The target is a helix-turn-helix transcriptional regulator from Burkholderia.

Target sequence: MAILIEHEIKTLGQLRPILRGFRKSAGLTQAMLASRLGVTQQTYAQFEANPASASVERLFKVLRALDIELTLTLTQVYAAPAGKDKGEVCALYTPPSPRDSGDTSIP

Starting minibinder: GPPPDRIRLSYEFDEKAGQYNFSAEFFDAVDGKDKTIAFTESELESKSKEELVASVKGVKDKEILRAAIERMLEQLLPD

This is the structural model for those sequences.
């Protein structure tokens, strides 16, 4: 079964856990990924600790080494909602606390 | 061929609890609806995969549910 893993990135602060997660999913330590990139483990660790301060070039080299595709999506801003909020939250007992009853009635 | 299944993962730091909350969005092909599941970092650290799967109600597609939980658990692996 082929499954694509995607992350939405809405803020730069999200890059650190996302990149760390993808590296771990690939079965790579920081030292292993650093070796693939031709840098020291310290250099890679500094990048991963604060990827938002790195150049776009550095970011793309890391993405390519991890086989990550970057997709940019333009989200439409609605002028009028067409209906109720859909989708079900199946969160457990540790309530993720989304306020997902966003039924926005149209007057 | 048919498009691959998609799991959208998200991490959100909960400043009050001092830990990450993990969520996954996917299409449940068994009942034809989009689903969201969520676990705290503490839950992922303290429970087995089978306990995590069993604790989710409202997801009928067990294969994609297990896959989502496996990806969450992989992200707890050491550096």
């Amino acid at each position: 079964m082929a499954i694509l893993i995607e992350h939405e990135i809405k803020t730069l602060g999200q890059l650190r856990p996302i990149l760390r997660g993808f590296r771990k999913s690939a079965g790579l330590t920081q030292a292993m990924l650093a070796s693939r990139l031709g840098v020291t483990q310290q250099t890679y660790a500094q990048f991963e600790a604060n990827p938002a301060s790195a150049s776009v070039e550095r970011l793309f080299k890391v993405l390519r080494a991890l086989d990550i595709e970057l997709t940019l999506t333009l989200t439409q801003v609605y002028a009028a909602p067409a209906g109720k909020d859909k989708g079900e939250v199946c969160a457990l007992y540790t309530p993720p606390s989304p306020r997902d009853s966003g039924d926005t009635s149209i007057p | 061929g048919p498009p691959p299944d998609r799991i959208r993962l998200s991490y959100e730091f909960d400043e009050k609890a001092g830990q990450y909350n993990f969520s996954a969005e996917f299409f449940d092909a068994v009942d034809g609806k989009d689903k969201t599941i969520a676990f705290t970092e503490s839950e992922l650290e303290s429970k087995s995969k089978e306990e995590l799967v069993a604790s989710v109600k409202g997801v009928k597609d067990k294969e994609i549910l297990r896959a989502a939980i496996e990806r969450m658990l992989e992200q707890l692996l050491p550096d």

Every structure and binding effect described here is computed rather than measured.

What does R71F do in the binder's third helix? The mutant ranks worse than the start, so Arg71 stays. A charged side chain gives way to an aromatic ring, but neither design is placed reliably on the target, so contacts cannot explain the difference.

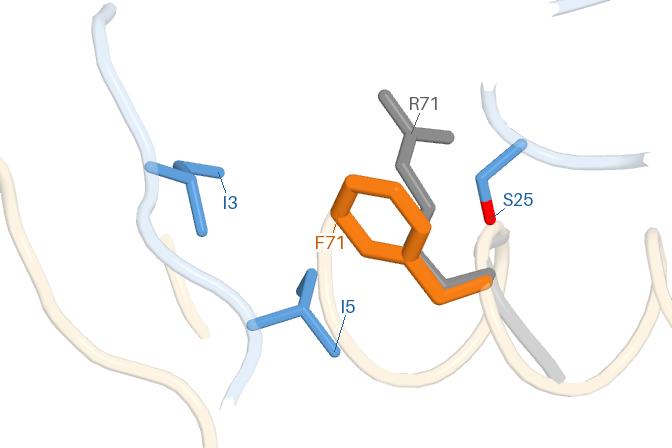
R71F near target Ile3, Ile5 and Ser25, with the old binder overlaid on the new pose, the old side chain gray, the new one orange and target residues blue. Throughout, dashed lines are the polar contacts of just the one model drawn; the discussion ignores those that don't recur across predictions.

How about L9T in the first strand, with G58V in a loop? This pair ranks worse, and the start remains the best design so far. Threonine offers less hydrophobic surface and valine restricts the backbone, but without a dependable complex neither can be blamed.

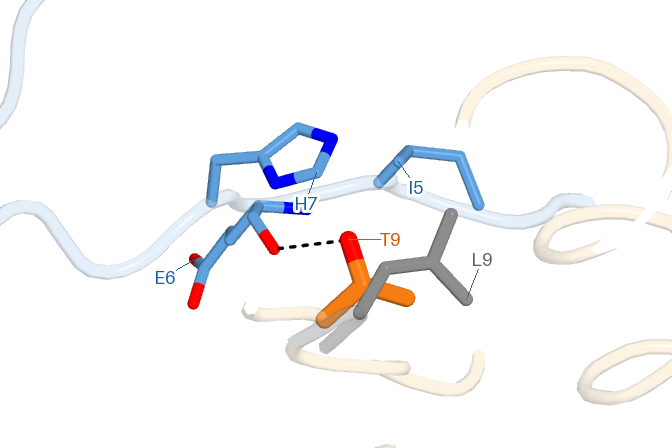
L9T beside target Ile5, Glu6 and His7.

Does D5P suit the binder's opening loop? It ranks better and is kept. The binder now has a well-defined position, with Pro5 resting against target Met1 and sharing a backbone hydrogen bond with target Leu4. Proline's rigidity may shape the loop for pairing with the target's N-terminal segment.

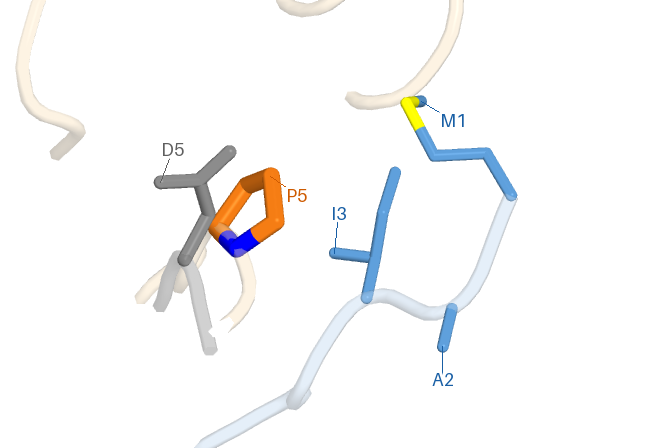
D5P beside target Met1, Ala2 and Ile3.

What if P5M is combined with P78E in the binder's tail? The mutant ranks far worse and is dropped. Pro5 lies against target Met1, whereas Pro78 only grazes target Lys24. Replacing both leaves the binder's placement uncertain, and either could be responsible.

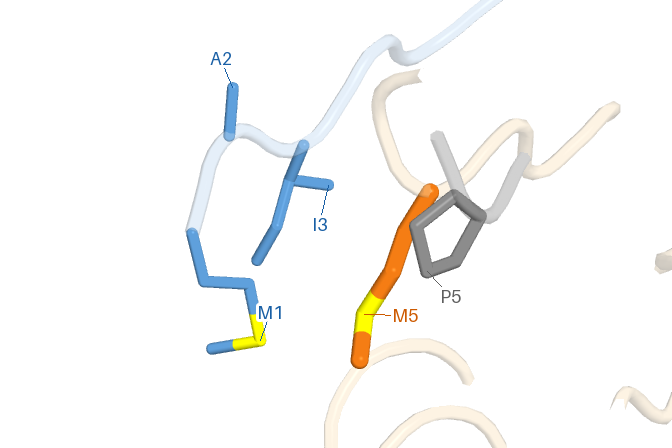
P5M near target Met1, Ala2 and Ile3.

How does the first strand take L9P and Y11N? The pair ranks better, and both carry forward. Pro9 keeps leucine's packing against target Ile5 and His7, though a backbone bond to target Glu6 goes. Where Tyr11 covers target His7, Pro17 and Ile18, the smaller Asn11 retains Pro17 and hydrogen-bonds with target Gln14. Binder Tyr20 also gains a bond to the backbone of target Gly13. These polar links may help, but neither substitution is tested alone.

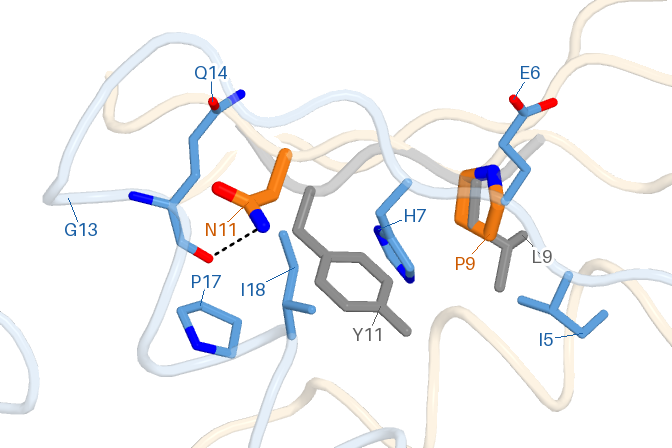
Y11N and L9P with target Ile5, His7, Gln14 and Pro17.

What comes of R8Y in that strand, together with P78E? The result ranks far worse, and neither stays. Binder Arg8 and Pro78 merely brush target Glu6 and Arg20, respectively, which does little to explain why the mutant has no reliable placement.

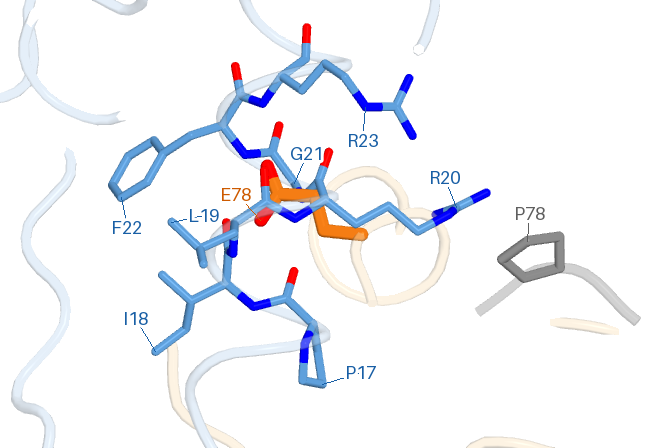
P78E overlaid on the earlier pose, near target Pro17 through Arg23.

And E74L, in the third helix? It ranks better and joins the design. Leucine gives up glutamate's hydrogen bond to target Ser25 but still lies against target Gly21, Lys24 and Ser25. The binder shifts, bringing its Leu77 against target Arg20. A nonpolar side chain probably suits the surface formed by glycine and lysine's hydrocarbon stem.

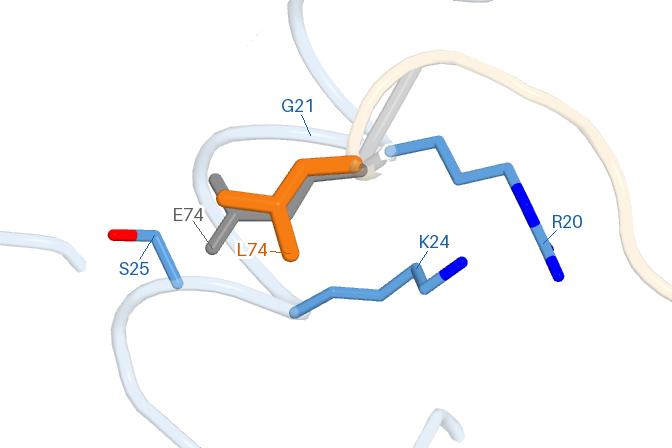
E74L facing target Arg20, Gly21, Lys24 and Ser25.

Next door, what does Q75W do? It ranks far worse, so Gln75 remains. Glutamine sits against target Pro17, while the tryptophan mutant yields no trustworthy complex. The large indole ring may not fit between the two helices.

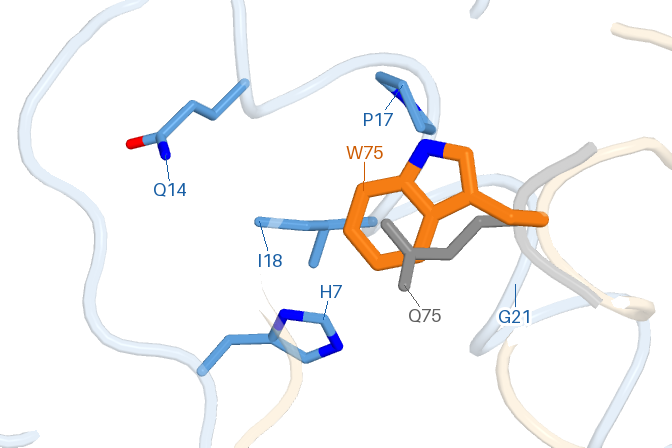
Q75W overlaid on the earlier pose, near target Pro17, Ile18 and Gly21.

How does F22P fare in the second strand? This mutant ranks far worse and is set aside. Phe22 only skims target Pro17, yet its replacement leaves the docking unresolved. Proline lacks a backbone amide hydrogen, so it may disrupt the binder's own sheet.

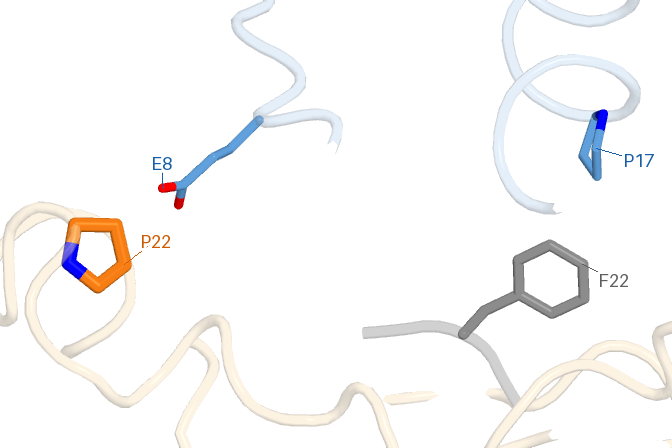
F22P overlaid on the earlier pose, near target Glu8 and Pro17.

What about R6K in the opening loop, plus L76V in the third helix? Together they rank better and are kept. Lys6 preserves arginine's contact with target Leu4 and salt bridge to target Glu6, and also packs against that glutamate. Val76 loses leucine's backbone bonds to target Arg20 and Lys24. As the pose adjusts, the backbone of binder Leu77 picks up Lys24, and binder Phe22 settles onto target Pro17. The gain could come from either substitution.

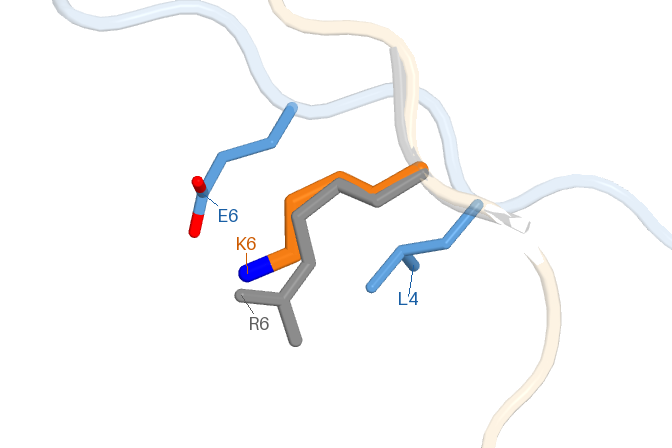
R6K with target Leu4 and Glu6, the old binder overlaid on the new pose.

Does the first strand prefer P9I? The mutant ranks worse, and Pro9 stays. In a shifted pose, isoleucine makes backbone bonds with target Glu6 and Glu8 and still meets target His7, but loses target Ile5. That packing, or proline's fixed shape, may matter more than the added backbone pairing.

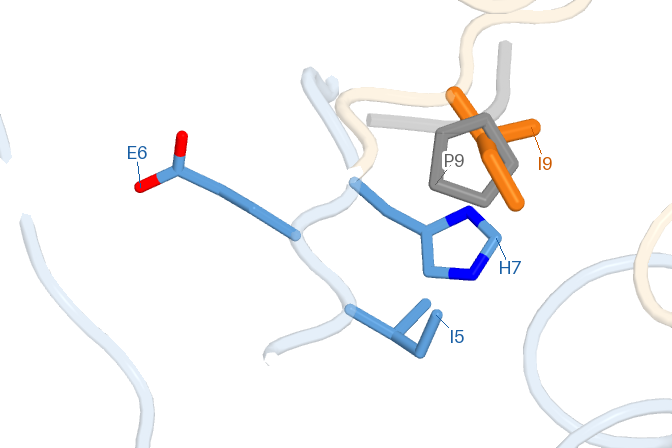
P9I alongside target Ile5, Glu6 and His7.

What happens with D34L and F39E in the third strand? They rank far worse and are discarded. Neither original residue touches the target consistently, yet the mutant has no clear docking position. Exchanging charged and hydrophobic side chains here may disturb the binder's fold.

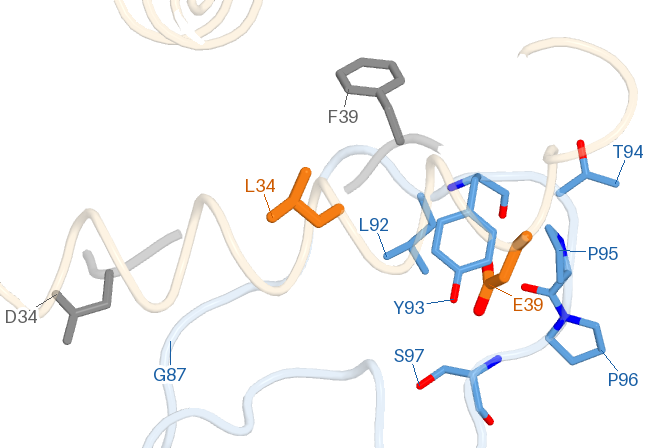
D34L and F39E overlaid on the earlier pose, with target Gly87 and Leu92 through Ser97.

How does the opening loop respond to K6Y and I7H? The pair ranks far worse, so both are dropped. Tyr6 loses the salt bridge to target Glu6. His7 keeps the backbone bonds to target Leu4 and Glu6, but not isoleucine's packing against target Ile3 and Ile5. The binder also moves, and its Arg71 loses a bond to target Ser25. Backbone pairing alone appears insufficient.

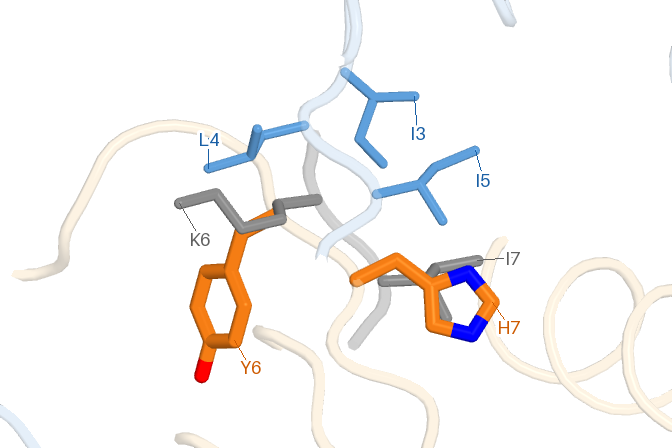
I7H and K6Y with target Ile3, Leu4 and Ile5, the old binder overlaid on the new pose.

Where do I37E in the third strand and V76Q in the third helix lead? The mutant ranks far worse and is not kept. Ile37 has no lasting target contact and Val76 hardly reaches target Arg20, so contacts do not explain why the complex becomes uncertain. The polar replacements might weaken the binder's internal packing.

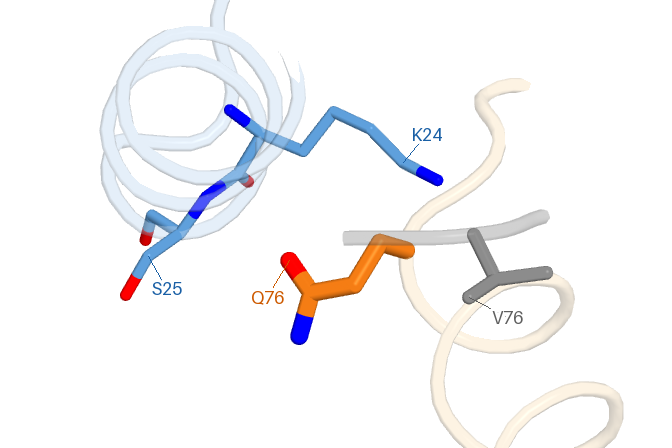
V76Q overlaid on the earlier pose, near target Lys24 and Ser25.

What if R71F returns, now with R8E in the first strand? The combination ranks better and becomes the best design so far. Arg71 touches target Ile5 and hydrogen-bonds to target Ser25, whereas Phe71 nestles among target Ile5, Ile18, Gly21, Phe22 and Ser25. Binder Glu8 forfeits arginine's salt bridge to target Glu8 and sits near the like charge of target Glu6. The ring's hydrophobic packing plausibly outweighs that cost, though the two effects are not separated. Since R71F alone ranks worse in the starting design, any benefit seems to depend on other substitutions.

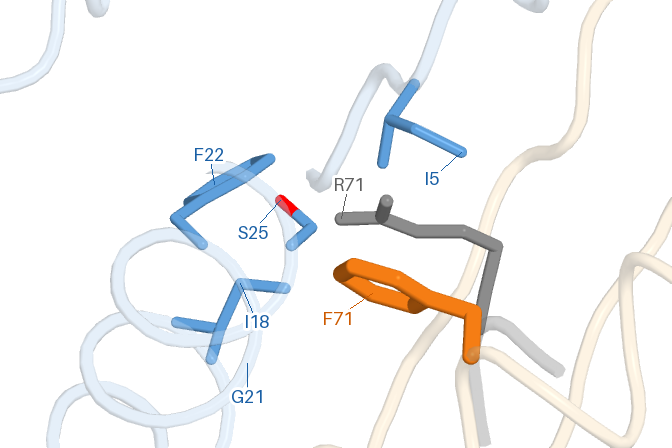
R71F among target Ile5, Ile18, Gly21, Phe22 and Ser25.

What is the effect of Y20S in the second strand, with E63Q in the third helix? They rank far worse, and both originals stay. Tyr20 bonds to the backbone of target Gly13 and leans on target Pro17, while Glu63 meets target Met1. The mutant cannot be placed with confidence. Serine is probably too short to stand in for tyrosine, though E63Q may contribute.

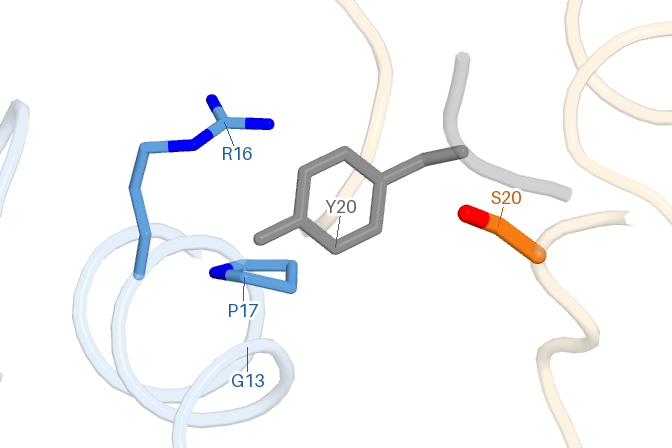
Y20S near target Gly13, Arg16 and Pro17.

What if E8P and P9Q move the first strand's proline back one place? This ranks far worse and is left behind. Pro8 removes the like charge near target Glu6, and Gln9 pairs with the backbone of target Glu6 and Glu8. However, Gln9 loses target Ile5, and binder Phe71 loses target Ile18. As with P9I, backbone bonds may not compensate for lost packing.

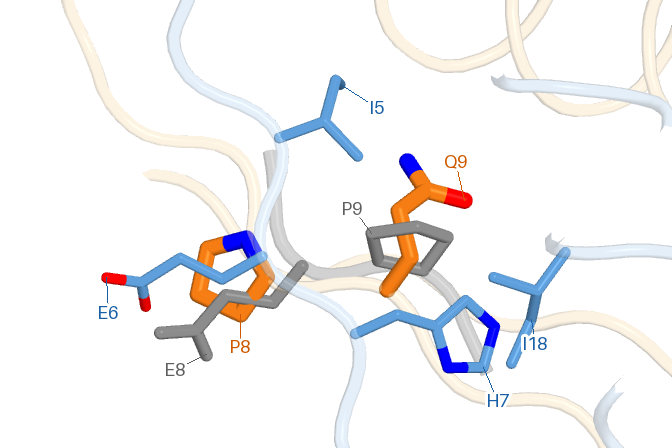
P9Q and E8P with target Ile5, Glu6, His7 and Ile18.

How do P5L in the opening loop and L74E in the third helix compare? The pair ranks far worse than the best design so far and is dropped. Leu5 adds a backbone bond to target Ala2, and Glu74 forms a salt bridge with target Lys24. But Glu74 lacks leucine's contact with target Ser25, and binder Ile7 parts from target Ile3. This fits the earlier single substitutions favoring Pro5 and Leu74.

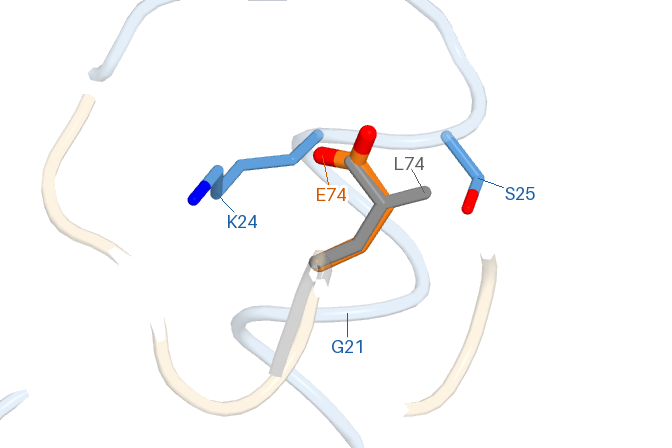
L74E facing target Gly21, Lys24 and Ser25.

The best design overall carries D5P, R6K, R8E, L9P, Y11N, R71F, E74L and L76V. It ranks far better than the start and has a confidently predicted interface.

Final sequence: GPPPPKIEPSNEFDEKAGQYNFSAEFFDAVDGKDKTIAFTESELESKSKEELVASVKGVKDKEILRAAIEFMLLQVLPD

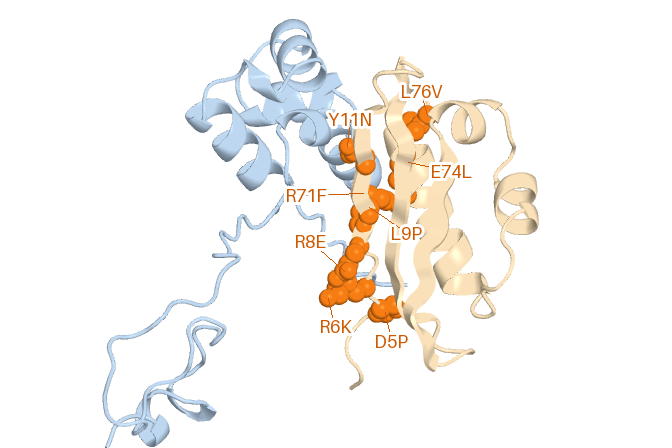
The final complex, with the target pale blue, the binder pale orange and side chains that differ from the start as orange spheres.

The predictions favor a binder that holds both the target's N-terminal segment and the helix after it. Along the segment, they favor backbone pairing supported by rigid prolines at binder positions 5 and 9, a positive Lys6 facing target Glu6, and a hydrophobic Ile7 against target Ile3 and Ile5.

At the target helix, binder Asn11 and Tyr20 supply hydrogen bonds, while binder Phe22 and Gln75 cover target Pro17. Nonpolar Leu74 is preferred beside target Lys24 and Ser25, and with the rest in place, aromatic Phe71 fills the patch around target Ile18 and Phe22. In the binder's tail, acidic Asp79 pairs with target Arg20 and Arg23.

The predictions argue against tryptophan at binder position 75, proline at 22, and trading snug packing for extra polar bonds. Less certainly, since the evidence comes from paired substitutions, they also disfavor charges in place of binder Ile37 and Phe39, even though neither steadily touches the target.